Student: What surface does this minibinder cover on its target, a bacterial TIGR02647 family protein?

The target sequence is: MAFNADLVAELEILLLFNLDNGQEGLKIHHDAASSAVAAAGRLHDKGLITLPDGGYLTRLGHEAAEHAQSLKTILTTGKAL

The 88-residue starting binder is: MKKKWSKKIIKLVFDNLIGLFKIMYGGVDEDDVEKAIKKALKSKTADELIKLFKKFLKKYIGDEDDAKFKGFVELAESVFKELEKKAA

This is the structural model for those sequences.
Amino acid sequence: MAFNADLVAELEILLLFNLDNGQEGLKIHHDAASSAVAAAGRLHDKGLITLPDGGYLTRLGHEAAEHAQSLKTILTTGKAL
Amino acid sequence: MKKKWSKKIIKLVFDNLIGLFKIMYGGVDEDDVEKAIKKALKSKTADELIKLFKKFLKKYIGDEDDAKFKGFVELAESVFKELEKKAA
């Protein structure tokens, strides 16, 4: 256990989904970074995405992605208002 | 150092951090969540907020060397310290 790369990689994938347009799916290509491929599998195992390599957010996945987006917005705008 | 923290911002950050933990780790006691947020609203520093979040995580992940514990702690540290920097 050397670092927290697994959580960060999972959050980064969740942030790739377009929360304003639920019709946009996502596919993690097999030739993508191995950390991203593995993270997608873990998200699927947790029931957050519909396919092992992406697909759509599940209900729980959408909630997780909304939390991740809210944190990112707070950090990047410098304001939570 | 100028402090621009609002209780609304602190609650939003805590809600989102705990929300992610609930979904990605599975299940938490909502009484623990309420207690942690109430204490966070009384906090005045990033270090206090981080300590409270670690205390919350410790109830569910007893091993601080666990990758999930470290991951959520690092996330919380990044968020609260950035907010403190922007308030300064």

Tutor: It covers a largely helical, leucine-rich face and the neighbouring N-terminal loop. Binder helix 1 lies against target residues including L7, L11, H67, L71 and I74, while helix 4 meets target N4, L7 and L75. All structures and outcomes here come from computation, not laboratory measurement. Each mutant is built from and compared with the incumbent, the best design so far.

Student: What happens with V13K, D65T and L83E? Binder V13 and L83 both rest on target I74, while D65 sits in a loop with no lasting contact.

Tutor: Computed binding goes down sharply, and the model cannot place the binder reliably. Putting charges around the hydrophobic I74 is a plausible cause, though the mutations are not separated.

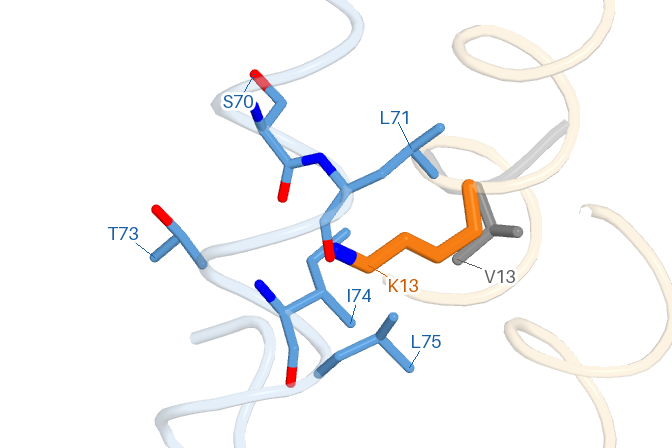
V13K is laid onto the earlier pose near target L71, I74 and L75, with the old side chain gray, the new one orange and target residues blue. Dashes in these pictures mark polar contacts in a single prediction; the description keeps to bonds found in a majority of the models.

Student: And L20M with E82R? Binder L20, in helix 1, nestles among target L11, A64 and H67, and E82, in helix 4, leans on target L75.

Tutor: That is a large predicted loss, again without a dependable pose. Methionine may fit leucine's niche poorly, or the charge reversal may be responsible.

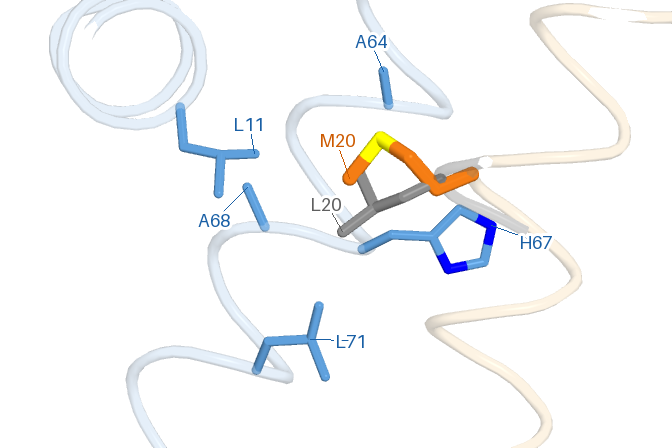
L20M is shown among target L11, A64, H67 and L71.

Student: What about L20Y alone, at that same spot beside target L11, A64 and H67?

Tutor: This mutant is less likely to bind, by the model, and its placement is uncertain. The niche probably suits a compact, branched side chain better than a long, polar-tipped ring. Leucine stays.

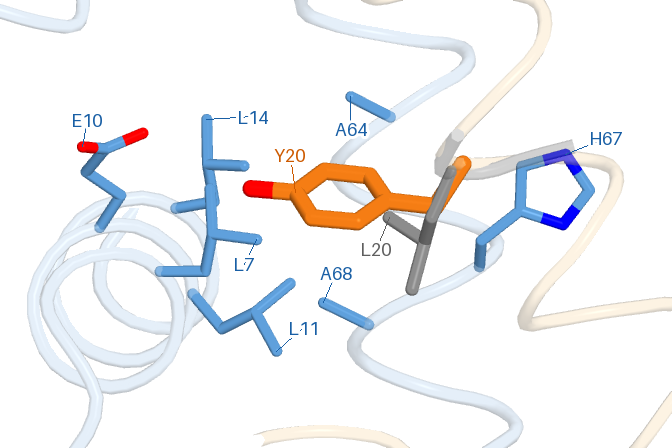
L20Y is shown with target L11, L14, A64 and H67.

Student: How does G62P fare? That binder loop glycine has no regular partner on the target.

Tutor: Computed binding is about level. Proline finds no partner either, and the loop seems to tolerate its stiffer backbone. The starting design remains the incumbent.

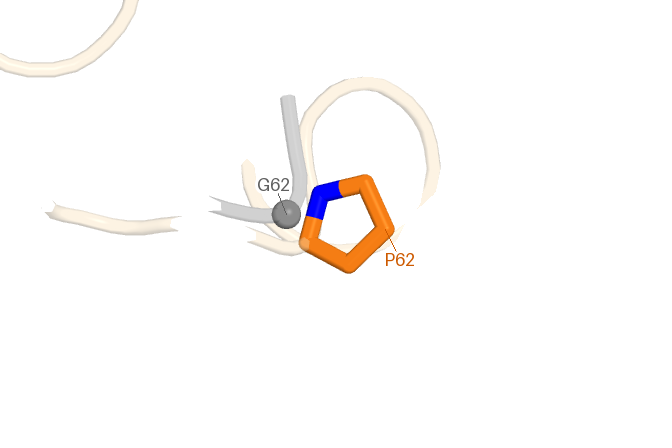
G62P is shown with no target residue close enough to draw.

Student: What does M24F do? Binder M24, in helix 1, touches target L7, E10 and L11.

Tutor: It gives a predicted gain and becomes the incumbent. F24 keeps those neighbours and also reaches target K46 and L48. The broad ring probably fills this mostly hydrophobic pocket more completely than flexible methionine.

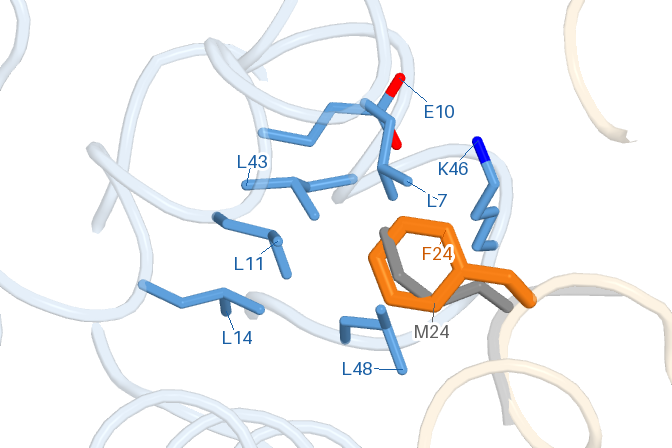
M24F is shown among target L7, E10, L11, K46 and L48.

Student: And K70I? Binder K70, in helix 4, makes no consistent target contact.

Tutor: The prediction hardly moves, so the mutation is not kept. I70 meets target N4, while binder F24 loses touch with target L11, and these shifts may offset each other.

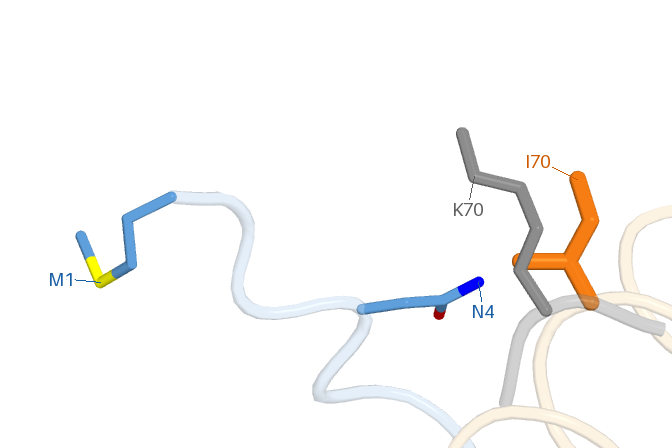
K70I is shown near target M1 and N4.

Student: What about V13T, F72W and K86L together? Binder V13 rests on target I74. In helix 4, F72 lies against target L7, and K86 now only grazes target L75 through G78.

Tutor: Computed binding goes up, and all three are carried forward. W72 stays on target L7, T13 brushes target L71 and I74, and L86 brushes target I74 and L75. Binder L83 loses its contact with I74. Tryptophan may cover L7 better, but the contacts do not clearly explain the gain, and no single mutation can take credit.

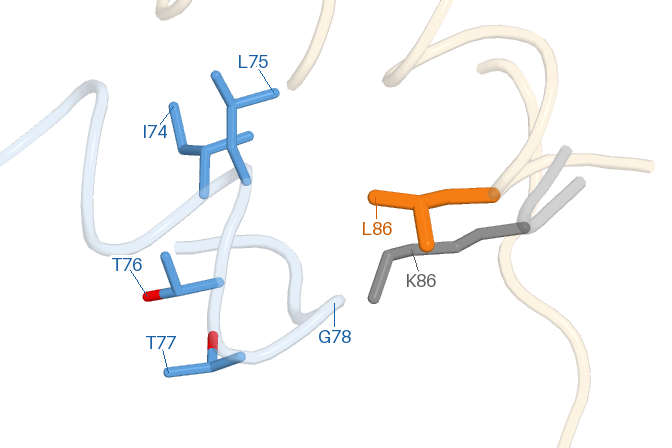
K86L is shown beside target I74 through G78.

Student: Does K70I behave differently on this incumbent, where the lysine still has no steady partner?

Tutor: No, computed binding is essentially unchanged, and the incumbent stands. Here the isoleucine does not settle against the target at all.

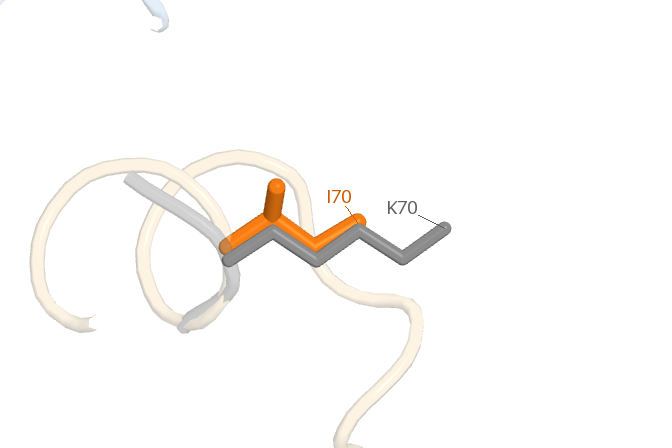
K70I is shown with no target residue within drawing range.

Student: Suppose K70I comes with G71A. Binder K70 is unengaged, and G71 skims target N4 and L7.

Tutor: The model calls it roughly a tie, and neither is kept. A71 sits against target L7, while I70 stays unengaged. Binder N16 gains a hydrogen bond to target S70, but binder E74 loses its contact with target F3 and its bond to the N4 backbone. It looks like an even trade.

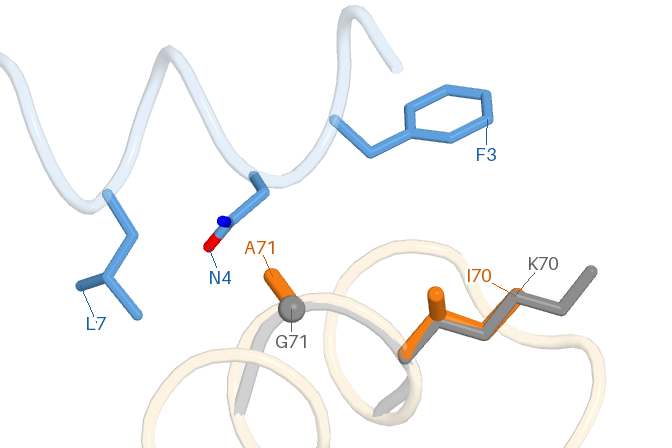
G71A and K70I are shown near target F3, N4 and L7.

Student: And K3I with A67S? Binder K3 lies in a loop without a lasting contact, and A67, in helix 4, hydrogen-bonds to target N4 through its own backbone.

Tutor: There is no clear predicted gain or loss, so both are left behind. I3 reaches target G78, apparently to little effect. S67 preserves the bond to N4, as one might expect when the backbone makes it.

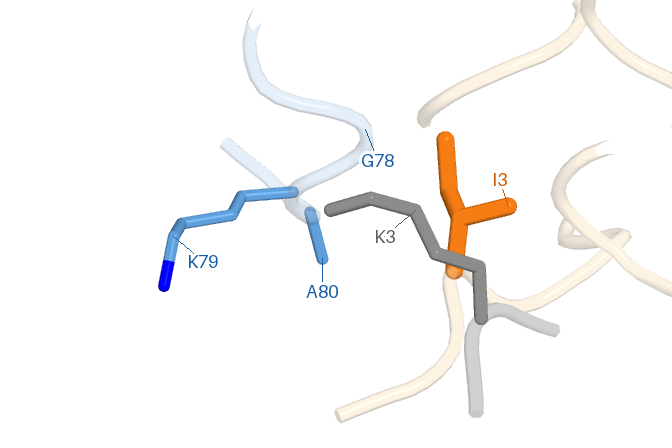
K3I is shown beside target G78, K79 and A80.

Student: What about A67K with K70I, starting from that same backbone bond to target N4 and the unengaged binder K70?

Tutor: This mutant is more likely to bind, by the model, and becomes the incumbent. K67 and I70 both lie against target F3, and binder E74 gains a hydrogen bond to the F3 backbone. Lysine's long carbon chain and isoleucine may together cradle the aromatic residue. Since K70I alone changes little, A67K seems to matter, either by itself or in partnership.

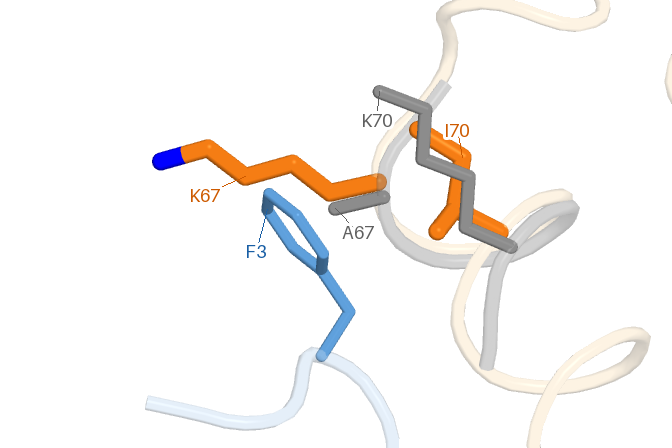
A67K and K70I are shown with target F3.

Student: How about F24Y? Binder F24 is now surrounded by target L7, E10, L11, L14, K46 and L48.

Tutor: Computed binding goes down, so phenylalanine stays. Y24 hydrogen-bonds to target E10 but loses L11 and L14. Binder I23 also loses target L48, although binder L75 picks up target L11. The hydroxyl probably shifts the ring, and the new bond does not seem to repay the lost hydrophobic fit.

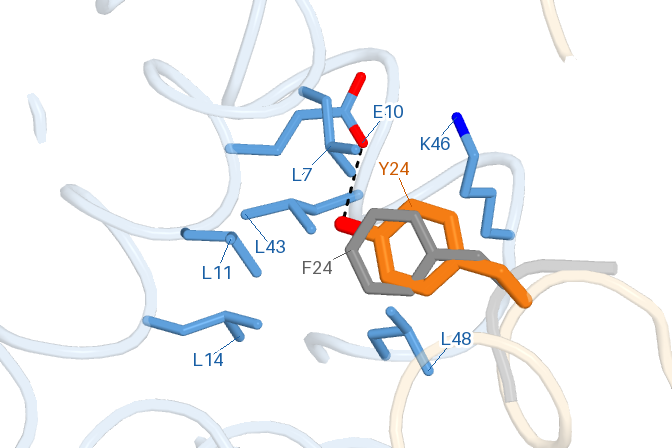
F24Y is shown among target L7, E10, L11, L14, K46 and L48.

Student: What follows from I9R, T13Q and N16H in helix 1? Binder I9 lightly touches target I74 and G78 through A80, and T13 brushes target L71 and I74. N16 lies against target H67 and L71, hydrogen-bonding to H67.

Tutor: The mutant is far less likely to bind, by the model, and has no trustworthy pose. Histidine may disrupt the bond to H67, or the longer polar side chains may crowd target I74. Their effects cannot be told apart, and none is kept.

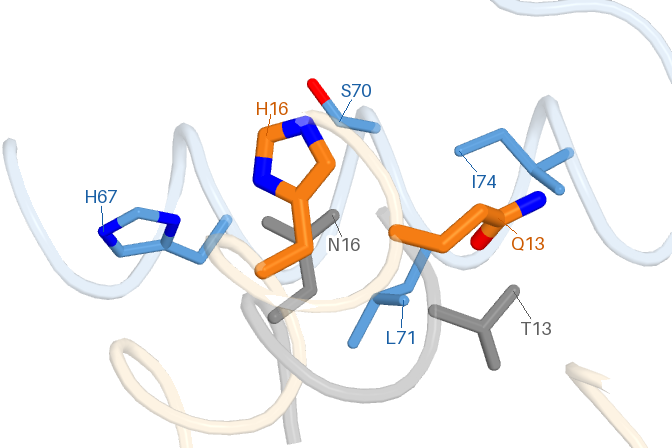
N16H and T13Q are shown near target H67, S70, L71 and I74.

Student: And D15K with K54R? Binder D15, in helix 1, just reaches target H67, while K54, in helix 3, has no regular contact.

Tutor: That is a predicted gain, and both enter the incumbent. K15 still only grazes H67, and R54 remains unengaged. Elsewhere, binder N16 gains a hydrogen bond to target S70, and binder L75 meets target L11. The effect may be indirect or electrostatic, since the mutated residues' own contacts do not explain it.

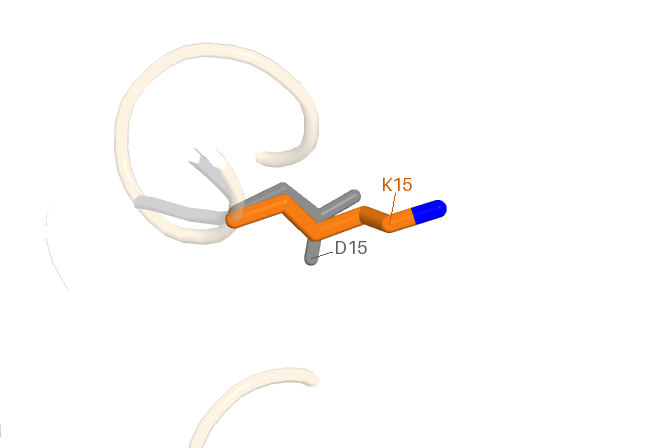
D15K is shown with no target residue near enough to draw.

Student: What does D31K do? Binder D31 sits in helix 2 without a stable target contact.

Tutor: Computed binding holds steady, and the incumbent stays. K31 makes no lasting contact either, which suggests that adding positive charge is not enough in itself.

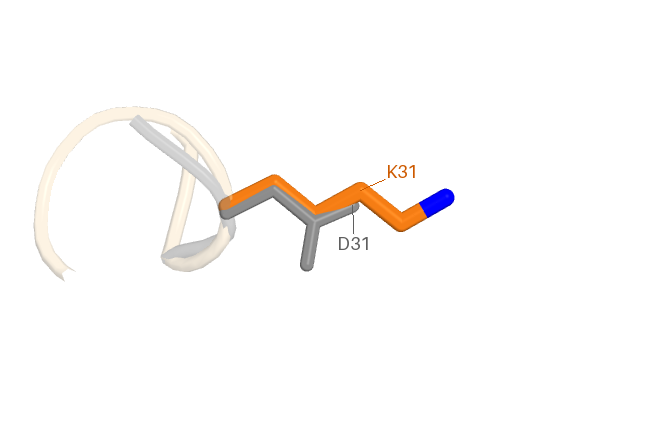
D31K is shown without any nearby target residue.

Student: What about K15E with E74K? Binder K15 grazes target H67. Binder E74 lies along target A2, F3 and N4, hydrogen-bonding to the backbone of F3 and N4.

Tutor: The pair brings a predicted loss and is dropped. Neither new residue holds a target contact, and the bond from binder N16 to target S70 disappears. Glutamate can accept hydrogen bonds from backbone NH groups, whereas lysine's side chain cannot. That is a likely cause, though K15E may contribute.

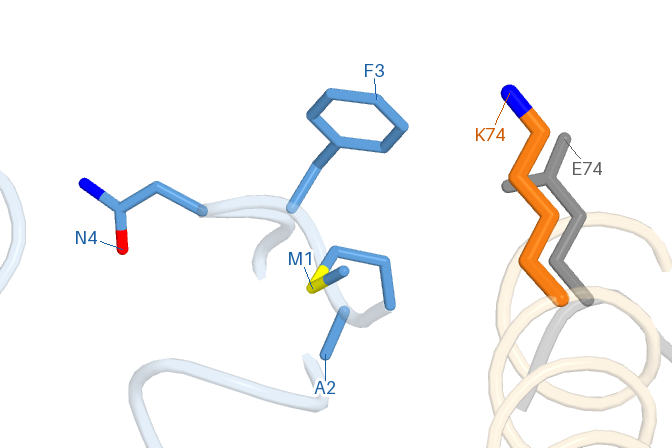
E74K is shown beside target M1, A2, F3 and N4.

Student: Which design comes out best overall?

Tutor: The one carrying V13T, D15K, M24F, K54R, A67K, K70I, F72W and K86L. Its computed binding is far above the start's, and its interface is confidently predicted.

Its sequence is: MKKKWSKKIIKLTFKNLIGLFKIFYGGVDEDDVEKAIKKALKSKTADELIKLFRKFLKKYIGDEDDKKFIGWVELAESVFKELEKLAA

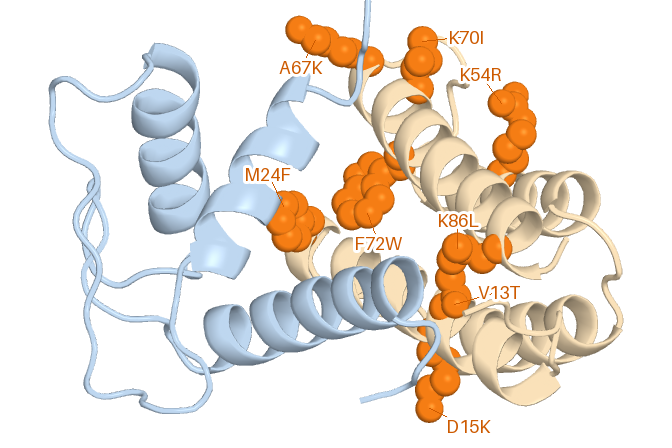
The whole final complex is shown with the target pale blue, the binder pale orange and the side chains that differ from the start as orange spheres.

Student: So what does this target want from a binder?

Tutor: The predictions favor a closely fitted hydrophobic centre with hydrogen bonds at its edges. On binder helix 1, that means leucine at 20 against target L11, A64 and H67, and phenylalanine at 24 in the pocket lined by target L7, L11, L14 and L48. Binder L17 and I23 extend that surface, while asparagine at 16 bonds to target H67 and S70.

On helix 4, they favor glutamate at 74 for the target's N-terminal backbone, and side chains with ample carbon surface at 67 and 70 around target F3. An aromatic residue at 72 and leucine at 75 cover target L7, while binder V79, E82 and L86 cover target L75.

They disfavor tyrosine at binder 20 or 24. With less certainty, because those mutations come in groups, they also argue against new charges at binder 13 and 83 beside target I74, replacing binder N16, and reversing the charge of binder E74 or E82.